Antibody substitutions at an interface with Candida albicans eL22

Target, the large ribosomal subunit protein eL22 of Candida albicans: MAPVTSKKSKSVKKFVVDVAAPVENDVFDQESYVKYLVEHVKVDGIVGNLGNDISITAESDNKVVVVVSGNGSFSGKYLKYLTKKYLKKNQIRDWIRFVSVKQNQYKLQFYAVAEDDEEEEDEE

Starting antibody Fv, with VH and VL each numbered sequentially: VH: QVQLVQSGAEVKKPGASVKVSCKAFGYTITKYSIHWVRQAPGQGLEWVGWIHPGLGMINYAQKFQGRVTMTRDTSISTAYMELSRLRSDDTAVYYCARYEWKYNYFDIWGQGTMVTVSS VL: DIQMTQSPSSVSASVGDRVTIACRASESISSYLNWYQQRPGKAPQLLIYAASSLYSGVPSRFSGSGSGTDFTLTINSLQPEDFATYYCQQSYVTATTFGGGTKLEIK

Folding the sequences together gives this model.
């Protein structure tokens, strides 16, 4: 009987937010955004402590990456919610929308016209 | 060298409006936010609002909402602040300052424009 | 709004003295605190950013410390050109606020 190689049963989700547009126009602090997310993500009803299941990092290519493993409960809708609150805290919410590019990949985009906040599809 | 140069002192009566200009030299005005900060005689610094001249993004302190308008003319590298329905407690030096969002500070300030409101 | 409280409101000191100025925020602002110097009749000038980082061209006798709600500006070996008013400023939110200022006078 051959040894069974265990398959990794632990799911890992990766969410990416491209913040290049506002960073390149000097209306966005990428490190401040990461700090905000770390401080406001709730894990077991507690903010400010991500534990081992959630990692949030600022990447050098103007991307903010959230990695969720195991039983971590985190969705694109939750990321959108926190991001909109951050944009409002920084007085740029009326000018910047959080849009889905594809599953679990988003970007911050300036409004071209007065637009809507119609739901982008969430991919979890 | 980088600098912000403001328009000259103004004397106004209550109820009038004033428009202060802030011209940028040595950098591309469309790349950074300009904040307006005022200082009444003998008092501290009070934030009025900001404009991003390249993007046209504007935010005003709630105290000034409805009375302040910030505009720009990027063809002459100039930002403007207009304050209407002036009162005597609007007497202050008005500064423009370049804000760097990456570092979260004001690194370049204009020389200030004294606005005096008296009857 | 985040309230910034400076103390003392004024201080009298001699050339060569060490001066410490305190700034307290009404809520945590992490390290998003700046210090400015304003000489009489002049615009403010940046001294310290991010609580403790020295701005380019600022003499090393200036230093800043603190995080959260309590911050300190220290001037070692006071010089004649240091007689000015000093302001702290929170940059935690873009609706920024300044402390009330500390006037440093020469004895």
């Amino acid at each position: 009987m051959a040894p069974v190689t265990s398959k990794k049963s632990k799911s890992v989700k990766k969410f990416v937010v491209d913040v290049a547009a506002p960073v390149e126009n000097d209306v966005f602090d990428q490190e401040s955004y990461v700090k905000y997310l770390v401080e406001h993500v709730k894990v077991d009803g507690i903010v400010g402590n991500l534990g081992n299941d959630i990692s949030i990092t600022a990447e050098s290519d103007n991307k903010v990456v959230v990695v969720v493993s195991g039983n971590g409960s985190f969705s694109g809708k939750y990321l959108k919610y926190l991001t909109k609150k951050y944009l409002k805290k920084n007085q740029i919410r009326d000018w910047i929308r959080f849009v889905s590019v594809k599953q679990n990949q988003y970007k911050l985009q300036f409004y071209a016209v007065a637009e809507d906040d119609e739901e982008e599809e969430d991919e979890e | 060298q980088v600098q912000l140069v403001q328009s000259g002192a103004e004397v106004k009566k209550p109820g009038a409006s004033v428009k202060v200009s802030c011209k940028a030299f040595g950098y591309t005005i469309t790349k950074y936010s300009i904040h307006w900060v005022r200082q009444a005689p003998g008092q501290g610094l009070e934030w009025v609002g900001w404009i991003h001249p390249g993007l046209g993004m504007i935010n005003y302190a709630q105290k000034f909402q409805g009375r302040v308008t910030m505009t720009r003319d990027t063809s002459i590298s100039t930002a403007y602040m207009e304050l209407s329905r002036l009162r005597s407690d609007d007497t202050a030096v008005y500064y423009c300052a370049r804000y760097e969002w990456k570092y979260n500070y004001f690194d370049i300030w204009g020389q200030g424009t004294m606005v005096t409101v008296s009857s | 709004d985040i309230q910034m409280t400076q103390s003392p409101s004024s201080v009298s000191a001699s050339v060569g003295d060490r001066v410490t100025i305190a700034c307290r925020a009404s809520e945590s602002i992490s390290s998003y605190l700046n210090w400015y110097q304003q000489r009489p009749g002049k615009a403010p000038q940046l001294l310290i950013y991010a609580a403790s980082s020295l701005y380019s061209g600022v003499p090393s006798r200036f230093s800043g410390s603190g995080s959260g709600t309590d911050f300190t500006l220290t001037i070692n070996s006071l010089q004649p050109e240091d007689f000015a008013t000093y302001y702290c400023q929170q940059s935690y939110v873009t609706a920024t606020t300044f402390g009330g200022g500390t006037k440093l006078e020469i004895k």

All structures, and the effect of every substitution, were inferred from computational predictions rather than measured.

1. VH N59S, in CDR-H2, was predicted to diminish binding relative to the starting design, which served as the baseline. The asparagine had rested against target Q91 and hydrogen bonded to its backbone, whereas the shorter serine hardly reached it. VH W50 also lost its hold on target Q91 and I92. New contacts from VL Y32 and VL T94 apparently did not compensate, suggesting that this position needed a side chain long enough to engage target Q91. The asparagine was kept.

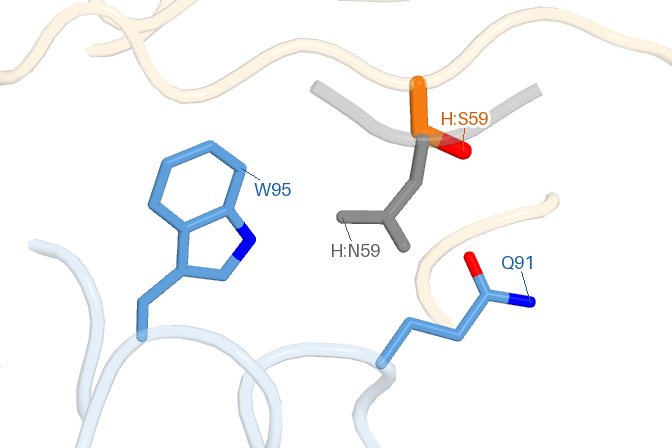
VH N59S beside target Q91 and W95, with the old side chain in gray, the new one in orange and target residues in blue. The close-ups each come from a single predicted structure, whose polar contacts are dashed; the text counts only contacts that most of the models share.

2. VH M57F, also in CDR-H2, was predicted to be tolerated, scoring about level with the baseline. Methionine had lain on a hydrophobic patch formed by target V27, I92 and W95. Phenylalanine stayed against target V27 and W95 but exchanged I92 for F110, a strand residue. The rigid ring seemed to cover a different part of the same nonpolar surface for no net benefit, and it was not adopted.

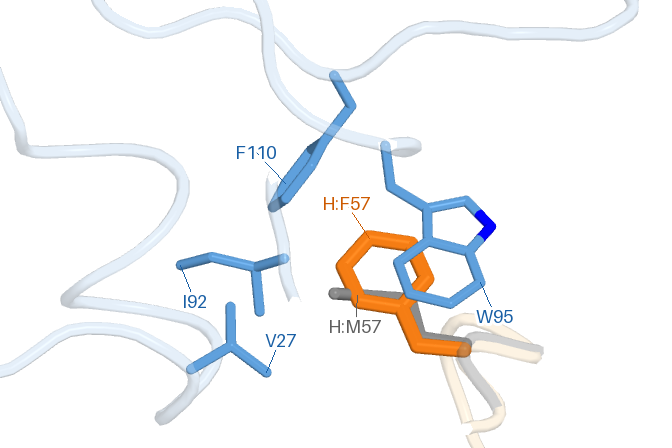
VH M57F with target V27, I92, W95 and F110.

3. VH N104K, in CDR-H3, was predicted to boost binding. The asparagine had hydrogen bonded to D29, in an acidic loop of the target, and the lysine lay against that residue instead. Elsewhere, VL T94 lost a hydrogen bond to target Q91. No salt bridge appeared, so the contacts alone did not explain the gain, although a positive charge plausibly suited the neighborhood of target D26 and D29. This mutant became the baseline.

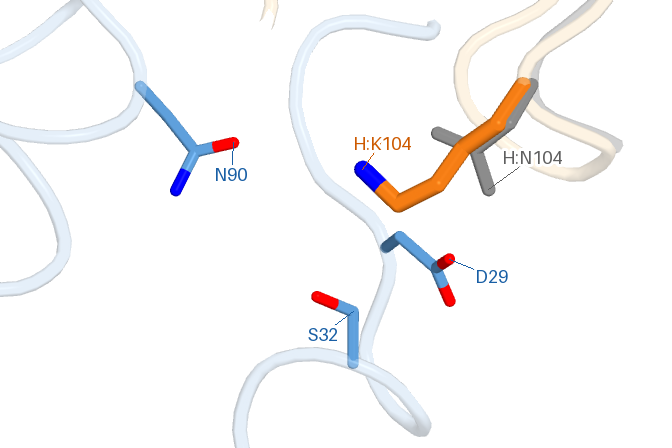
VH N104K with target D29, S32 and N90.

4. For VL Y92W, in CDR-L3, the predicted effect was neutral. Tyrosine had leaned on target K89, while the larger tryptophan lay against target S32, K35 and Y36. VH K104 picked up a hydrogen bond to target N90, but VL S30 lost its bond to target K35. The gains and losses appeared to cancel, and the baseline kept its tyrosine.

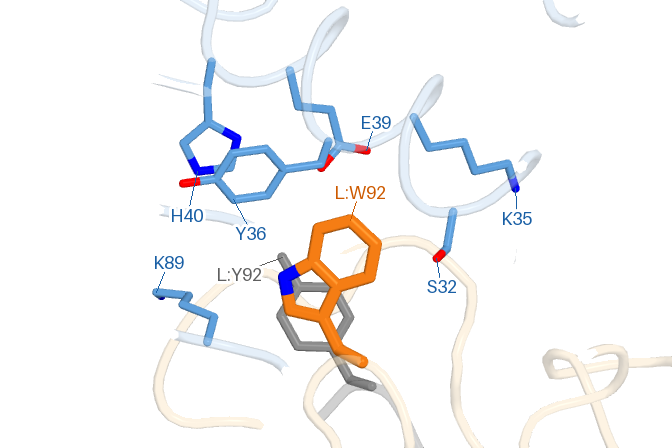
VL Y92W with target S32, K35, Y36 and K89 among the residues drawn.

5. VL T94N, in CDR-L3, was predicted to be severely damaging. Threonine had hydrogen bonded to the backbone of target N90, where a helix gives way to a loop. The mutant could not be placed reliably on the target, leaving no new contacts to interpret. Asparagine can also form hydrogen bonds, so the compact, branched shape of threonine or the placement of its hydroxyl may have mattered more than polarity alone. The substitution was discarded.

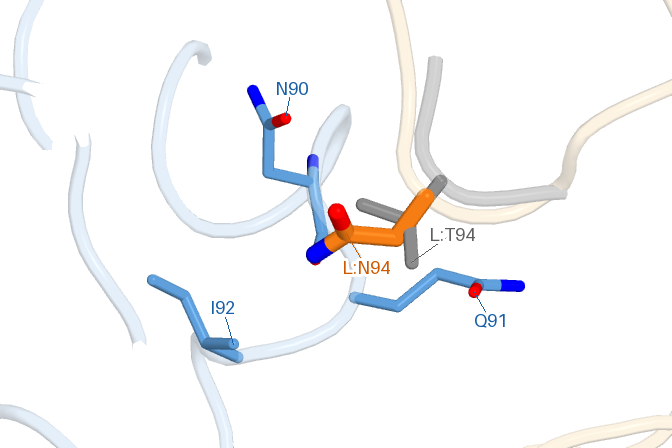
VL T94N with target N90, Q91 and I92.

6. With VH S33R, in CDR-H1, the antibody was far less likely to bind, by the model. Serine had only grazed target D26. Although arginine can pair with aspartate, no dependable arrangement of the complex emerged. One possible reason was lack of room, since a large side chain here could have crowded the adjoining antibody loops or the target. Serine stayed.

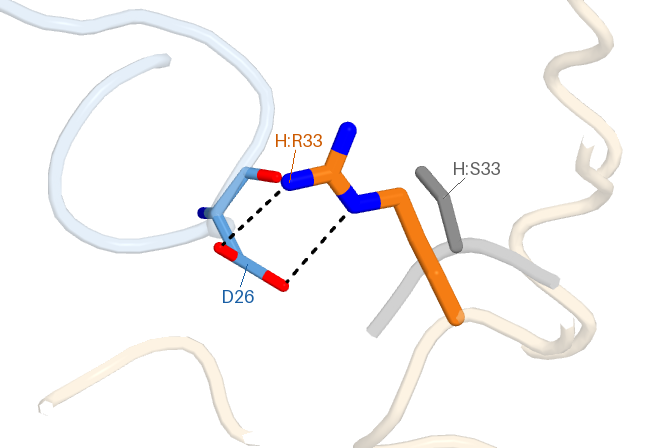
VH S33R with target D26.

7. VH N59Q in CDR-H2 and VH E100H in CDR-H3 together scored about the same as the baseline. Glutamine remained against target Q91, though its hydrogen bond moved from the backbone to the side chain, and VH W50 lost contact with that residue. Histidine, like the glutamate before it, made only marginal contact with target D26. VH W101 shifted a hydrogen bond from the backbone of target D26 to that of V27. The interface seemed rearranged without being improved, and neither substitution was retained.

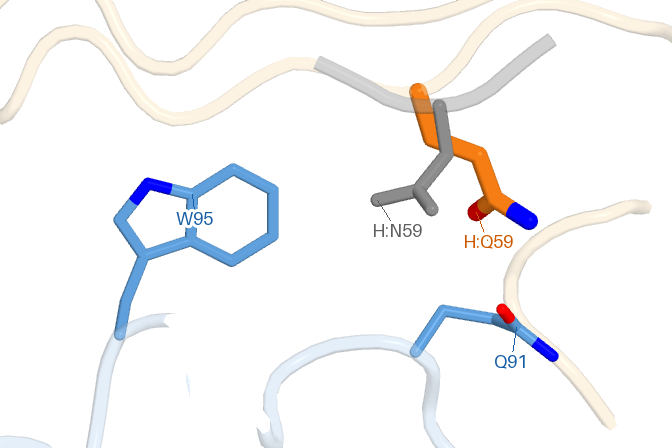
VH N59Q with target Q91 and W95.

8. VH Y32R in CDR-H1, combined with VH N59H in CDR-H2, was predicted to be tolerated, with no clear gain. Arginine preserved the tyrosine's contact with target D26 and added a salt bridge, while histidine hydrogen bonded to the side chain of target Q91. However, the backbone of VH W101 lost its hydrogen bond to target D26, and the acidic VH E100 came close to that same aspartate. These costs may have offset the new charge pair, though the two substitutions could not be judged separately. The baseline was unchanged.

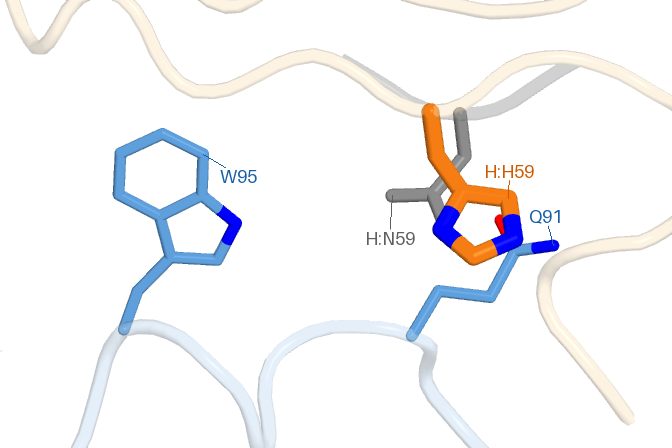
VH N59H with target Q91 and W95.

9. The predicted effect of VH I29D in CDR-H1 with VL V93I in CDR-L3 was negative. VH position 29 had no consistent contact with the target before or after, and VL I93 rested on target K89 just as valine had. The direct contacts therefore offered little explanation. A hydrophobic residue at VH position 29 commonly tucks inward to support CDR-H1, so aspartate might have unsettled the loop, but the VL change could also have contributed. Both were dropped.

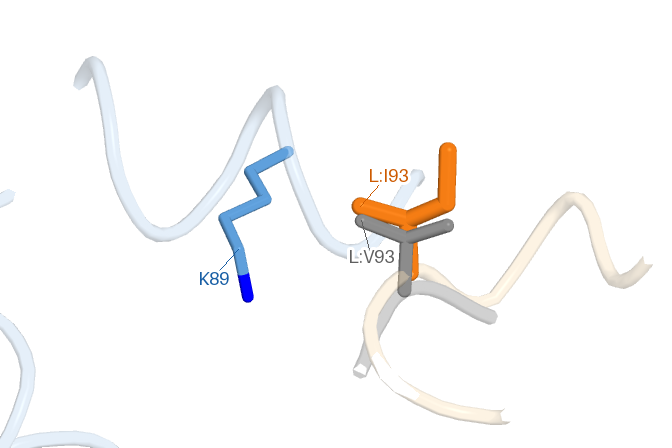
VL V93I with target K89.

10. VH Y99H and VH W101N, both in CDR-H3, gave a mutant that scored far below the baseline. The tyrosine had merely brushed target D26. The tryptophan had hydrogen bonded to that residue and spanned two segments of the target, touching D26, V27 and F28 in one and N90 and I92 in the other. No trustworthy placement was found for the mutant. Losing the broad indole ring was the likelier cause, since asparagine cannot cover such a surface, but neither change was tried alone. Both aromatic residues were kept.

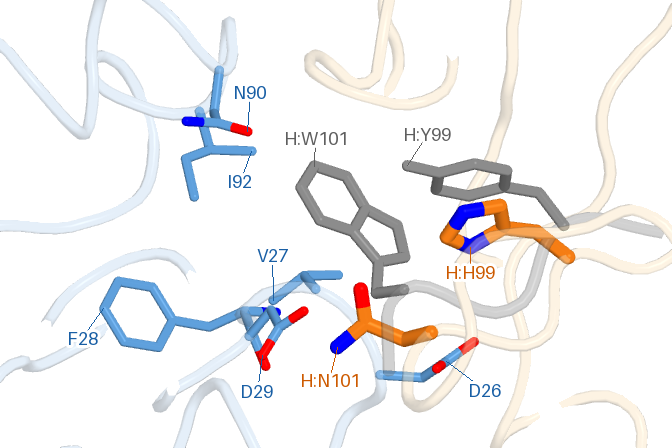
VH W101N and VH Y99H with target D26, V27, F28, D29, N90 and I92.

11. VH E100R, in CDR-H3, was predicted to be advantageous. Both side chains lay at the very edge of contact with target D26. Elsewhere, VH K104 gained a hydrogen bond to target N90, and VH W50 no longer rested on target Q91. A reasonable inference was that reversing the charge turned repulsion from the acidic loop into attraction, even without a salt bridge. Consistent with this, the mostly uncharged histidine had brought no gain in mutant 7, albeit alongside another substitution. VH E100R joined VH N104K in the baseline.

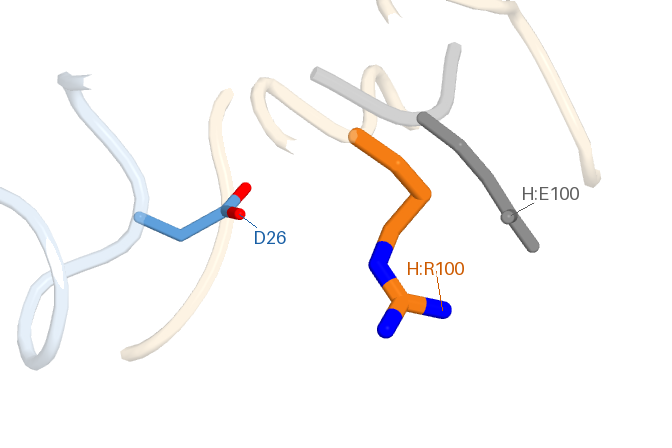
VH E100R with target D26.

12. VH M57L, in CDR-H2, was predicted to diminish binding. Methionine had reached target V27, I92 and W95, but leucine touched only W95, and VH N59 lost its own contact with that tryptophan. Since phenylalanine had spanned the patch and been tolerated, the position appeared to need reach as well as hydrophobicity, which the shorter, branched leucine supplied less well. Methionine remained.

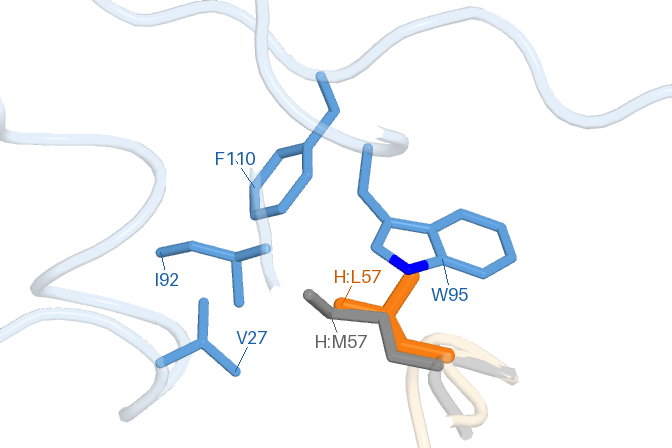
VH M57L with target V27, I92, W95 and F110.

13. VH I29T, in CDR-H1, left predicted binding essentially unchanged. Neither residue engaged the target in any sustained way. Differences elsewhere were small: VH K104 came against target S32, and VL Y92 hydrogen bonded to target K89 through its side chain instead of its backbone. Threonine branches at the same carbon as isoleucine and may have supported the loop similarly. The baseline stayed as it was.

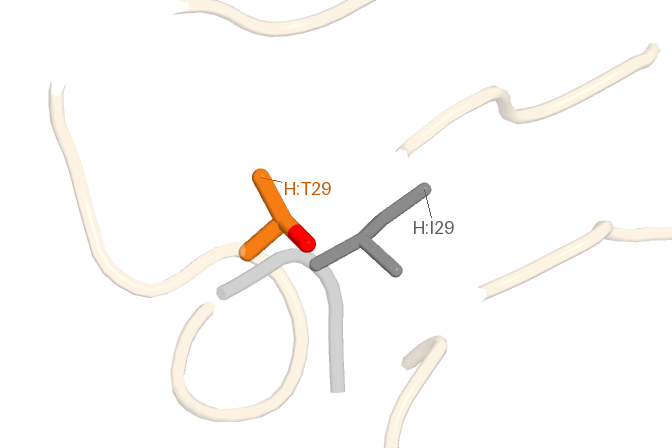
VH I29T, with no target residue near enough to be drawn.

14. VL S30D, in CDR-L1, scored below the baseline. Serine had lightly touched target K35 and E39, whereas aspartate only skimmed target K89, and the antibody shifted on the target. VH W50 lost its contacts with target Q91 and I92, and VH H52 came away from target V27. Framework residues VH T71 and R72 instead met the target's acidic tail at D116, E118 and E119. This looked like a poor exchange, though the contacts did not reveal why the shift occurred. The mutant was set aside.

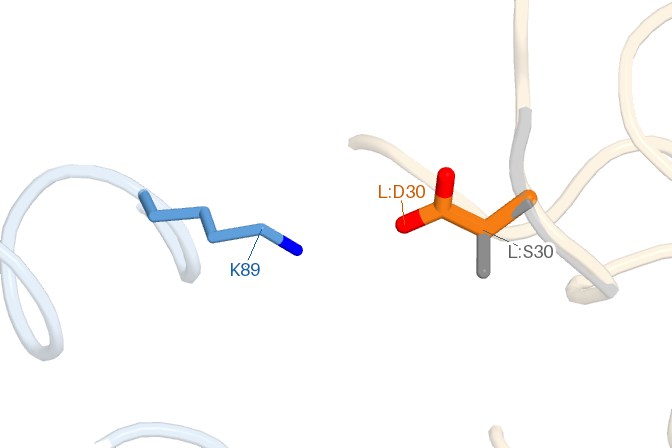
VL S30D with target K89, the previous binder superimposed on the new pose.

15. VH I29T and VL S30D, made together, had a slightly positive predicted effect. This time VL D30 formed a salt bridge with K35 on a target helix, and VH K102 formed another with nearby target E31. VH W101 extended its contact to target D29, while VH W50 lost its hydrogen bond to target Q91 and VH N59 eased away from target Q91 and W95. The complementary charges may have narrowly outweighed those losses. Neither substitution had helped alone, and VH T29 still lacked a lasting target contact, so their dependence on each other was unexplained. Both were carried forward.

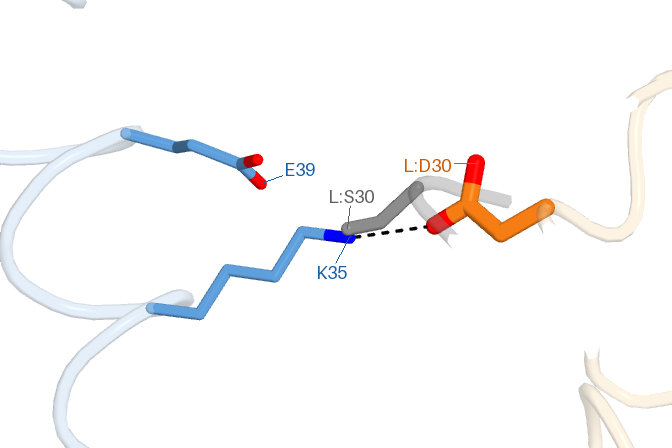
VL S30D with target K35 and E39.

Mutant 15 was the best design overall, carrying VH I29T, VH E100R, VH N104K and VL S30D. By the model it was far more likely to bind than the starting design, although its interface was predicted with only moderate confidence.

Final design: VH: QVQLVQSGAEVKKPGASVKVSCKAFGYTTTKYSIHWVRQAPGQGLEWVGWIHPGLGMINYAQKFQGRVTMTRDTSISTAYMELSRLRSDDTAVYYCARYRWKYKYFDIWGQGTMVTVSS VL: DIQMTQSPSSVSASVGDRVTIACRASESIDSYLNWYQQRPGKAPQLLIYAASSLYSGVPSRFSGSGSGTDFTLTINSLQPEDFATYYCQQSYVTATTFGGGTKLEIK

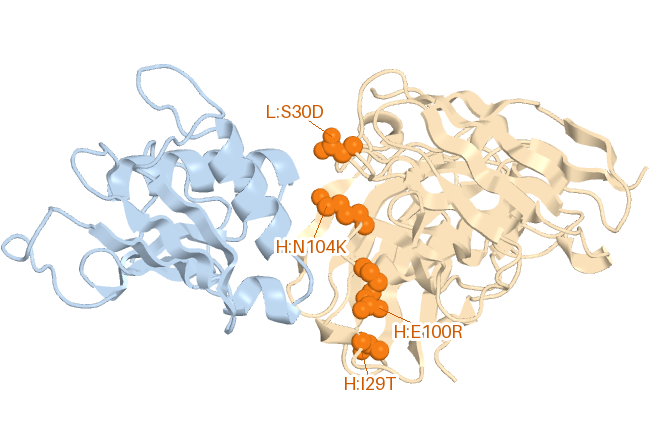
The whole final complex, with the target in pale blue, the binder in pale orange and side chains that differ from the start as orange spheres.

Against this target, the predictions favored a binder that bridged the eL22 segments N25 to D29 and N90 to W95. At the center was the large aromatic ring of VH W101. Beside it, VH L55 and a far-reaching nonpolar residue at VH position 57, methionine or phenylalanine, covered the patch around target V27, W95 and F110. Polar contacts framed this core: VH H52 bonded to the backbone of target N25, VH position 59 suited a hydrogen-bonding side chain able to reach target Q91, and VL position 94 suited threonine next to target N90 and Q91.

The predictions also favored positive charge in CDR-H3, with arginine at VH position 100 and lysine at VH position 104 near the acidic loop, and VH K102 opposite target E31. Aspartate at VL position 30, facing target K35, gave a small benefit only in company with VH T29. The changes to avoid were shorter side chains at VH positions 57 and 59, arginine at VH position 33 and asparagine at VL position 94, along with the pairs VH Y99H with VH W101N and VH I29D with VL V93I. Matching the target's charges appeared useful only where the surrounding fit was preserved.